# Nanobody substitutions at the interface with a bacterial cupin domain-containing protein

The target is a bacterial cupin domain-containing protein.

Target sequence: MDWLQRLADTTKALPAAPGRPWREVMRHGSMYAGLYAPRGVDDQNPHEKDELYVVVAGRARFRRAEETRDVTIGDMLFVPAGMEHRFEAMSDDFAVWAVFWGAPGGEG

Starting nanobody, numbered sequentially along the chain: EVQLVESGGGLVQAGGSLRLSCAASGSTFSEYIAGWYRQAPGKQRVVVASISTSGKPVYSNSVKGRFTISRDNAKNTVYLQMNSLKPEDTAVYYCWLGLDMGPAYWGQGTQVTVSS

Folding the sequences together gives this model.
């Protein structure tokens, strides 16, 4: 695992298949991170770890539980473990770094 | 590959209780987050509850306090205890198993009908 991961290289390495284009690029202890670039419908399920997104390209509408907010490049988003969430109305270039950490079910 | 079979659905009067079960076949059930969705007629499928690999539950606001999700890793089974049922709980209930960014597996669904 390289300690430096470049957005452009990771973007090129994303799976072309429809659904949830995801590539893990770092892992250390309980933490892992990757690039997530959902297209059309983001049908992800609740995750068991706490999660941070950083928008690195484009824009979207982000729904977490019963709240919805617009997000754009540079925004940082927190999602606690187990909470339903998804991106909607994503621009064609939308992408986020996603970082997961901690114990199953979240840290508190 | 994982296969899921739901059971325990049926017809019940408002105020009653049902317990849904979802049995998983395949390898490592204990490594998956598990949960339940429901889909009412003409509506989108929505999350009801999820339970982490460590047994920590999360509930939607509409069921909090009435439903309890649990898991038995020795039996490869996730449960949904539904108490104080309301006509609004009428739906097909689907269990699922998943990994955070990995694949998810779905059952065929079990019908729950709550009569007034």
């Amino acid at each position: 695992m390289d300690w430096l991961q470049r957005l452009a290289d990771t973007t090129k390495a994303l799976p072309a298949a429809p659904g949830r284009p995801w590539r893990e690029v770092m892992r250390h202890g309980s933490m892992y991170a990757g690039l997530y670039a959902p297209r059309g419908v983001d049908d992800q399920n609740p995750h068991e770890k706490d999660e941070l997104y950083v928008v690195v390209a484009g824009r979207a509408r982000f729904r977490r539980a019963e709240e919805t907010r617009d997000v754009t490049i540079g925004d940082m988003l927190f999602v606690p473990a187990g909470m339903e969430h998804r991106f909607e109305a994503m621009s064609d270039d939308f992408a986020v770094w996603a970082v997961f950490w901690g114990a199953p079910g979240g840290e508190g | 590959e994982v296969q899921l079979v739901e059971s325990g659905g049926g017809l019940v009067q408002a105020g009653g209780s049902l317990r849904l079960s979802c049995a998983a076949s395949g390898s490592t059930f204990s490594e998956y987050i598990a949960g339940w969705y429901r889909q009412a007629p003409g509506k989108q499928r929505v999350v009801v509850a999820s339970i982490s690999t460590s047994g920590k539950p999360v509930y939607s606001n509409s069921v909090k306090g009435r439903f309890t999700i649990s898991r038995d890793n020795a039996k490869n089974t996730v449960y949904l205890q539904m108490n104080s049922l309301k006509p609004e709980d009428t739906a097909v209930y689907y269990c699922w198993l998943g990994l955070d960014m990995g694949p998810a597996y779905w059952g065929q669904g079990t019908q729950v009908t709550v009569s007034s």

All structures and binding outcomes here are computational predictions, and none has been measured.

## The CDR2 and CDR3 loops

The first mutant has arginine in place of binder Ser52, which grazes target Glu48, Pro104 and Gly105, and serine in place of binder Pro103, which has no steady contact. Introducing the pair greatly decreases predicted affinity relative to the starting design. No reliable pose emerges, and the two effects cannot be separated.

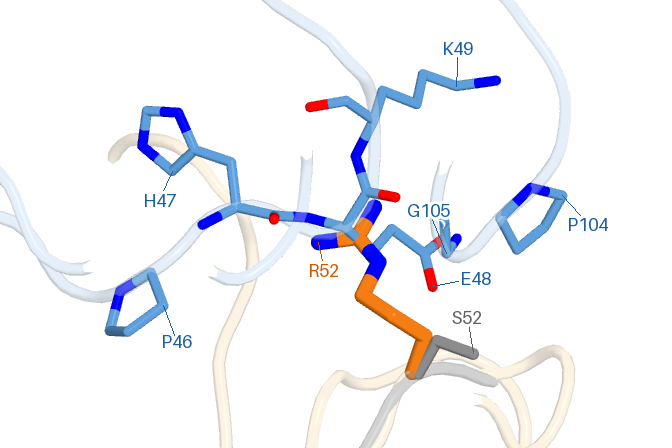
Arginine in place of binder Ser52, overlaid on the earlier pose near target Glu48, Pro104 and Gly105, with the old side chain gray, the new one orange and target residues blue. The close-ups each come from a single predicted structure, whose polar contacts are dashed; the description keeps to bonds found in a majority of the models.

Serine goes in place of binder Thr53, which packs against target Glu48 and hydrogen-bonds to it through both backbone and side chain. This makes predicted binding stronger, and the mutant becomes the current lead. Ser53 keeps the bonds without the packing, while binder Ile33 gains contact with target Pro46 and binder Asp100 with target Tyr32. Losing the methyl group may let the loops settle more closely.

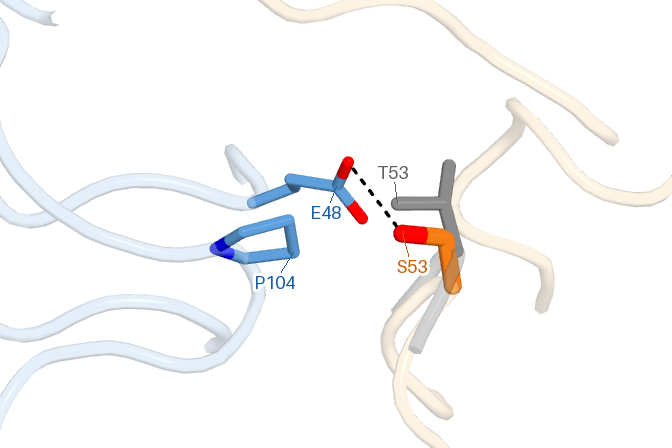
Serine in place of binder Thr53, with target Glu48 and Pro104.

In CDR3, asparagine goes in place of Gly98, which has no steady contact, and glutamine in place of Gly102, whose backbone hydrogen-bonds to target Arg20. The computed verdict is greatly improved binding, and both are carried forward. Asn98 packs against target Asn45 and hydrogen-bonds to His47 and the Pro46 backbone, whereas Gln102 makes no lasting contact. Binder Tyr37 gains a hydrogen bond to target Arg86, and binder Asp100 gains a salt bridge to target Arg27 while losing its bond to the Glu48 backbone. Asn98 plausibly anchors the loop, although this pair does not isolate its contribution.

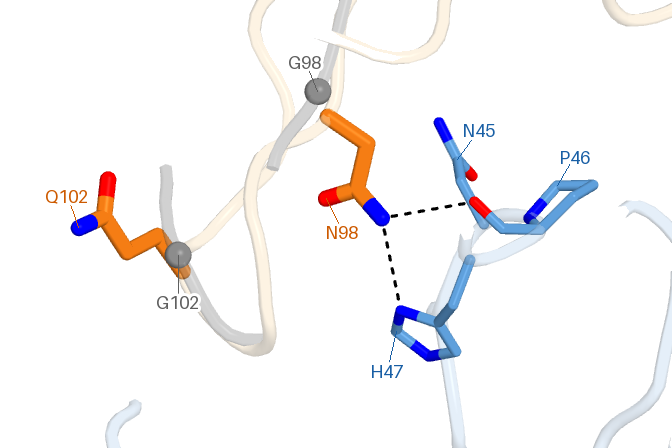
Asparagine and glutamine in place of binder Gly98 and Gly102, with target Asn45, Pro46 and His47.

## CDR2 and the target's C-terminal loop

One change is made to the current lead: tyrosine in place of Lys56, which packs against target Gly105 and hydrogen-bonds to its backbone. The predicted outcome is essentially no change, so lysine stays. Tyr56 keeps the packing without the bond, which suggests that the bond is dispensable.

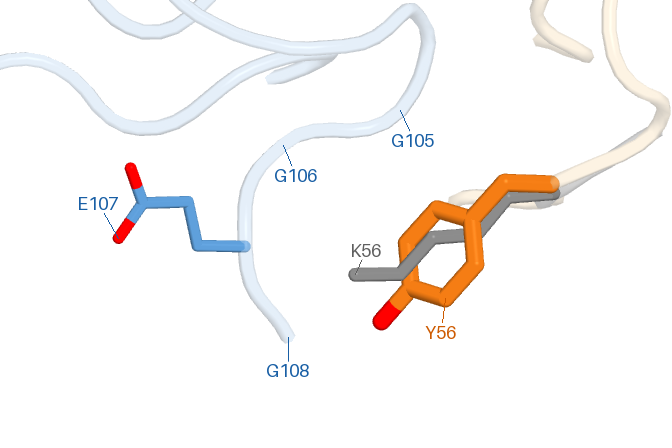
Tyrosine in place of binder Lys56, beside target Gly105 through Gly108.

Binder Ser52 lies lightly against target Glu48, Pro104 and Gly105. With lysine in its place, the binder is predicted to bind far less tightly, and the substitution is dropped. As with the arginine-containing mutant, no dependable pose is found. A long, positively charged side chain seems poorly accommodated here, despite the nearby glutamate.

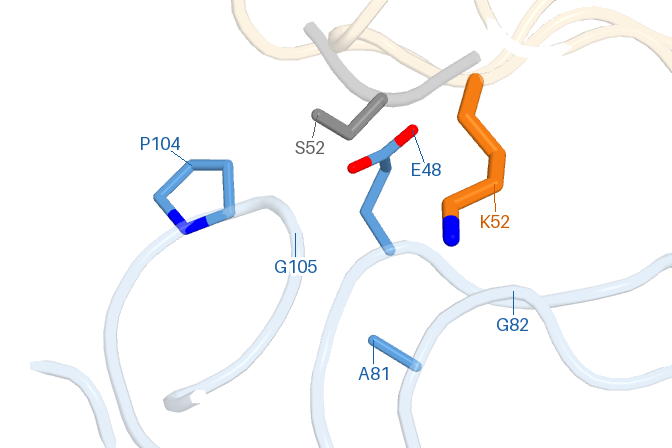
Lysine in place of binder Ser52, near target Glu48, Gly82, Pro104 and Gly105.

Binder Ser54 hydrogen-bonds to the backbone of target Pro104. Introducing threonine in its place leaves predicted affinity about the same, and serine is kept. Thr54 preserves the bond and adds packing on Pro104, so the shared hydroxyl probably matters more than the methyl group.

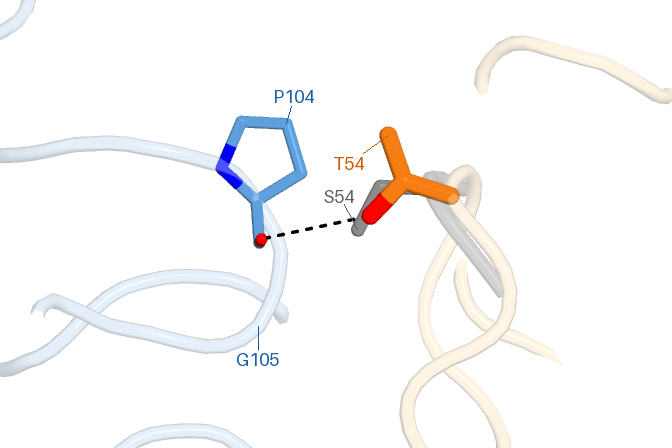
Threonine in place of binder Ser54, with target Pro104 and Gly105.

## CDR3 and the surrounding binding face

Valine goes in place of binder Ile33, which rests on target Pro46, His47 and Glu48, and glycine in place of binder Asn98, which engages target Asn45, Pro46 and His47. Together they make predicted binding far weaker, and neither is kept. The complex cannot be modelled with confidence. Both shorten side chains facing the same target loop, perhaps leaving it too little support.

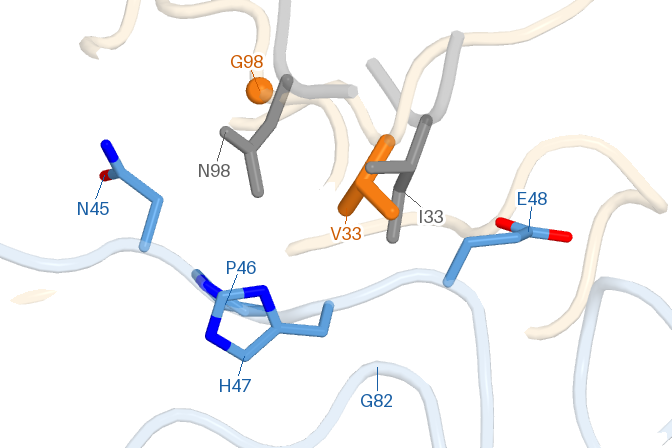
Valine and glycine in place of binder Ile33 and Asn98, with target Asn45 through Glu48.

The next mutant has threonine in place of binder Lys56, which contacts target Gly105, and glutamate in place of binder Asp100, which forms a salt bridge with target Arg27, packs on Tyr32 and bonds to His47 through its backbone. The computed verdict is improved binding, making this the current lead. Thr56 keeps the packing on Gly105 but loses the hydrogen bond. Glu100 retains the aspartate's contacts, although it approaches the like charge of target Glu24. Its longer reach may suit Arg27, but the contacts do not explain the gain or assign it to either substitution.

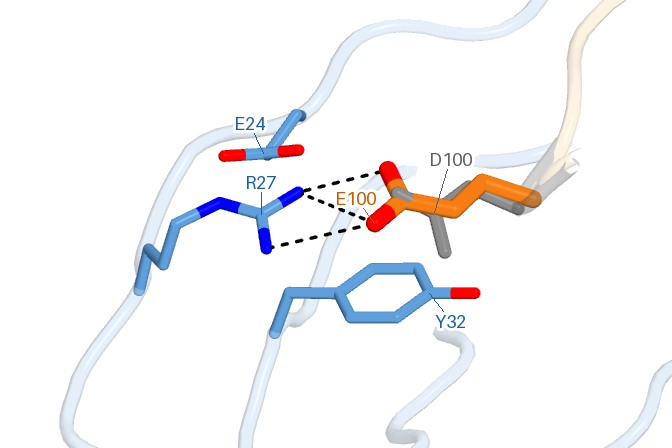
Glutamate in place of binder Asp100, with target Glu24, Arg27 and Tyr32.

A single change follows in CDR2: isoleucine in place of Val58, which packs against target Gly82. The predicted outcome is a decline, so valine stays. Ile58 still touches Gly82, but hydrogen bonds from binder Ser50 to the Gly82 backbone and from binder Asn61 to target Glu66 disappear. The extra bulk may push this side of the binder away.

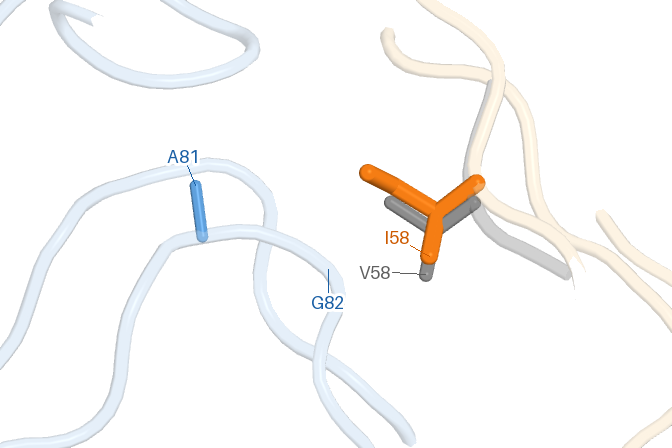
Isoleucine in place of binder Val58, with target Ala81 and Gly82.

Binder Asn98 holds the target's Asn45–His47 loop, and binder Glu100 contacts target Arg27, Tyr32 and His47. With glycine in place of Asn98 and aspartate in place of Glu100, the binder is expected to bind far less tightly, and the current lead stands. Gly98 makes no steady contact, while Asp100 keeps Arg27 and Tyr32 but loses His47. Binder Tyr37 switches from target Arg86 to Asn45. The missing amide is a likely cause, although the aspartate may contribute.

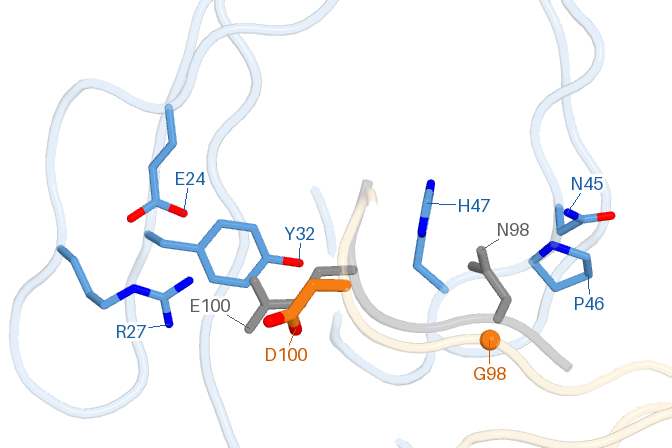
Glycine and aspartate in place of binder Asn98 and Glu100, with target Arg27, Tyr32 and Asn45 through His47.

Binder Trp96 packs on target Asn45 and Pro46, and binder Glu100 pairs with target Arg27. Introducing asparagine in place of Trp96 and tryptophan in place of Glu100 sharply decreases predicted affinity, and both are discarded. No credible pose remains. Losing the broad aromatic surface, exchanging the acid for a bulky ring, or both could be responsible.

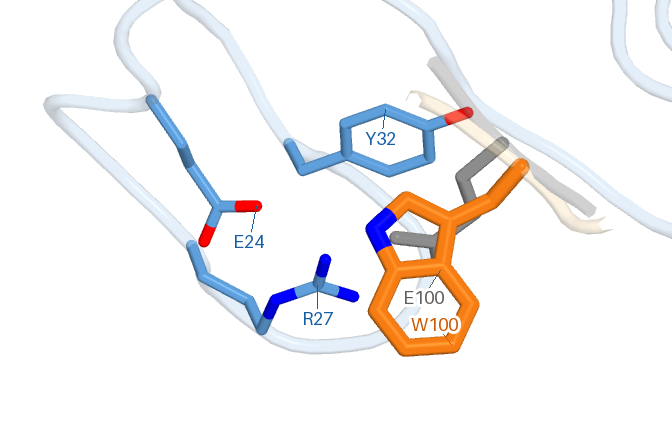
Tryptophan in place of binder Glu100, overlaid on the earlier pose beside target Glu24, Arg27 and Tyr32.

Glycine goes in place of binder Ala104, which only brushes target Arg20 and Asn45. This makes predicted binding weaker, so alanine is retained. Gly104 still grazes Asn45, but binder Tyr37 and Asn61 lose their bonds to target Arg86 and Glu66, while binder Val47 and Ser52 gain contacts. A more flexible CDR3 may shift the whole pose.

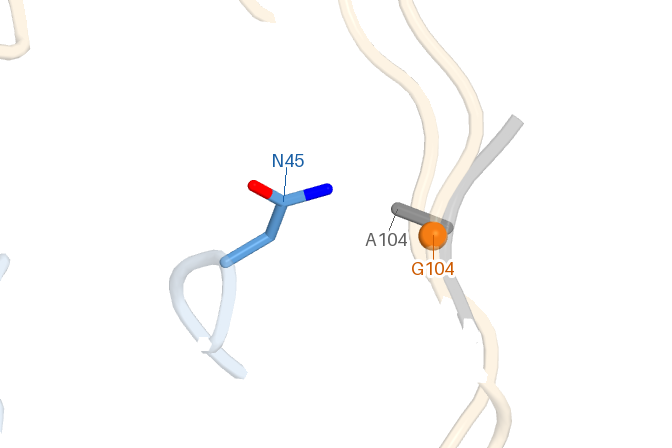
Glycine in place of binder Ala104, near target Asn45.

Histidine goes in place of binder Asn98, the hydrogen-bonding partner of target Pro46 and His47. The computed verdict is greatly reduced binding, and asparagine stays. His98 keeps the bond to the Pro46 backbone and packs on Asn45, but now only packs against His47. Binder Tyr37, Ser50 and Asn61 also lose hydrogen bonds. This single substitution shows that the position matters, apparently because a compact amide fits the loop better than a ring does.

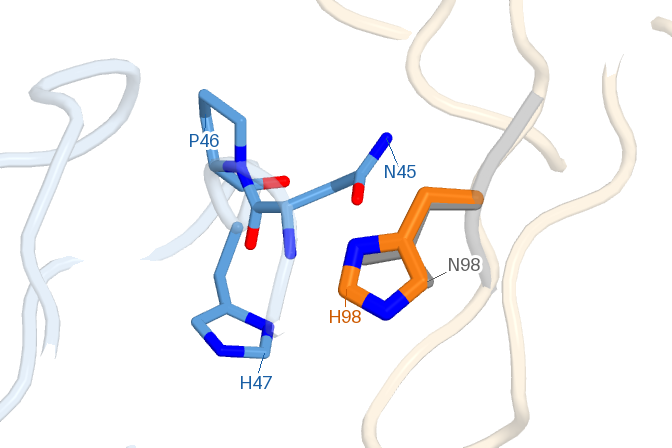
Histidine in place of binder Asn98, with target Asn45, Pro46 and His47.

Two changes are made to the binder: threonine in place of Ser53, which bonds to target Glu48, and aspartate in place of Glu100, which pairs with target Arg27. The predicted outcome is a decline, and neither is adopted. Thr53 adds packing on Glu48, and Asp100 keeps its contacts while avoiding target Glu24. The earlier preference for Ser53 could account for the result, so the aspartate's share is uncertain.

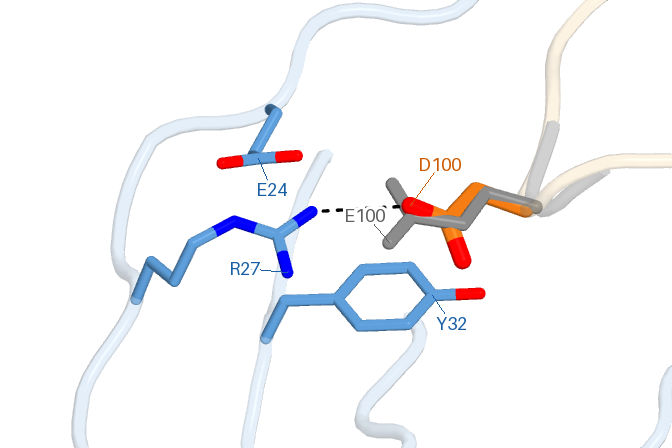
Aspartate in place of binder Glu100, with target Glu24, Arg27 and Tyr32.

## CDR2 beside target Glu48 and Gly82

Binder Ser52 makes only glancing contacts, whereas binder Asn98 bonds to target Pro46 and His47. With phenylalanine in place of Ser52 and leucine in place of Asn98, the binder is predicted to bind far less tightly, leaving the current lead in place. Phe52 packs against target Glu48, Ala81, Gly82 and Gly105, so a large residue can fit there. Leu98 merely packs on His47, its side chain being unable to hydrogen-bond. The new packing apparently fails to offset the lost polar contacts, though neither substitution is tested alone.

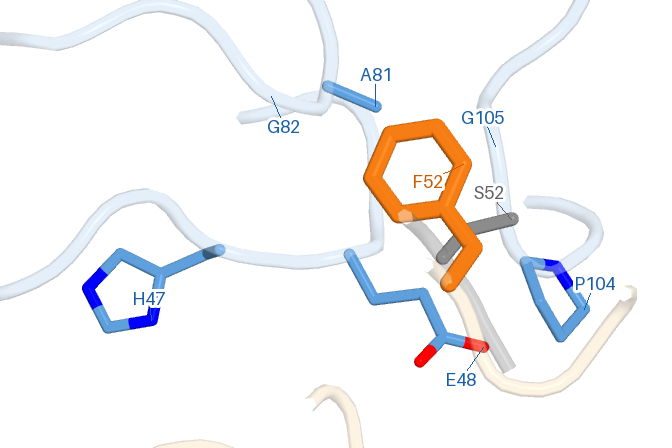
Phenylalanine in place of binder Ser52, among target Glu48, Ala81, Gly82 and Gly105.

Binder Ser53 hydrogen-bonds to target Glu48, and binder Pro103 just reaches target Arg20. Introducing tyrosine in place of Ser53 and valine in place of Pro103 greatly decreases predicted affinity, and both are set aside. The mutant has no well-defined pose. Tyrosine may crowd a site where even threonine is disfavored, and removing proline may loosen CDR3.

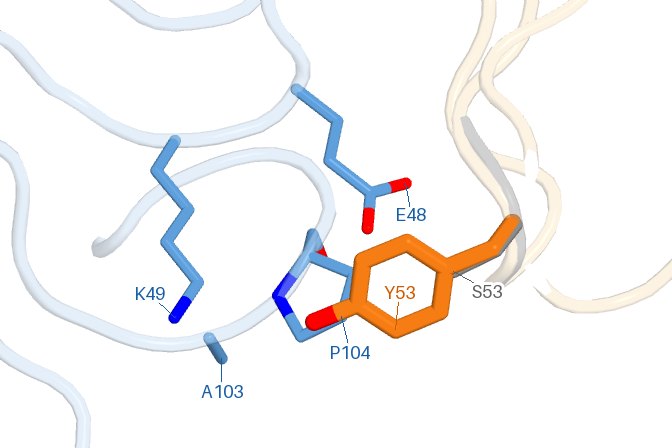
Tyrosine in place of binder Ser53, overlaid on the earlier pose near target Glu48, Lys49 and Pro104.

Methionine goes in place of binder Ser50, which hydrogen-bonds to the backbone of target Gly82. This makes predicted binding far weaker, so serine stays. No trustworthy pose is obtained, perhaps because methionine removes the hydroxyl and adds bulk where the chains approach closely.

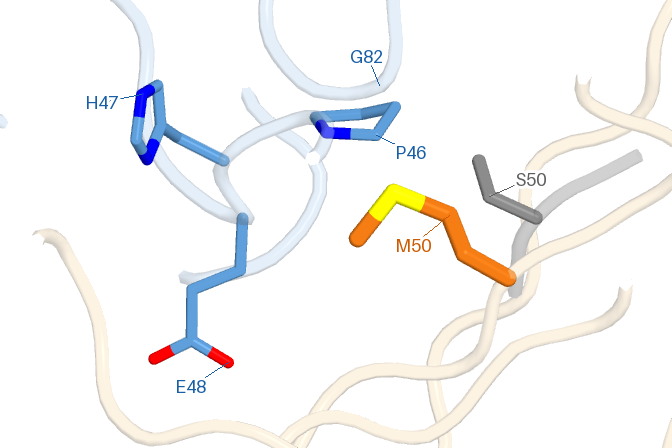
Methionine in place of binder Ser50, near target Pro46, His47, Glu48 and Gly82.

## The interface as a whole

The best design carries serine in place of Thr53, threonine in place of Lys56, asparagine in place of Gly98, glutamate in place of Asp100 and glutamine in place of Gly102. Its interface is modelled with confidence, and it is predicted to bind far better than the starting design.

Best design: EVQLVESGGGLVQAGGSLRLSCAASGSTFSEYIAGWYRQAPGKQRVVVASISSSGTPVYSNSVKGRFTISRDNAKNTVYLQMNSLKPEDTAVYYCWLNLEMQPAYWGQGTQVTVSS

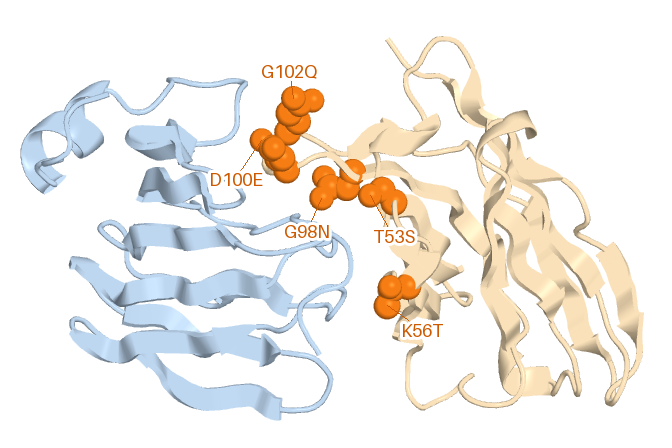
The final complex, with the target pale blue, the binder pale orange and side chains that differ from the start shown as orange spheres.

The predictions favor a binder built around the target's Asn45–Glu48 loop. Binder position 98 prefers asparagine, whose small amide suits the bonds to Pro46 and His47, and position 53 prefers a small hydroxyl beside Glu48. Binder Ile33 and Trp96 supply packing against the same loop. An acid at binder position 100 pairs with target Arg27, with glutamate in the best design, while binder Met101, never varied, rests on target Trp22, Tyr36 and Phe100.

Around this core, the predictions favor compact binder residues, Ser50 and Val58, against target Gly82, along with preserved bonds from binder Tyr37 and Asn61 to target Arg86 and Glu66. Binder position 54 accepts serine or threonine, and position 56 tolerates varied side chains. The predictions disfavor added bulk at binder positions 50, 53 and 58, long basic residues at 52, glycine at 104, and every tested replacement for Asn98.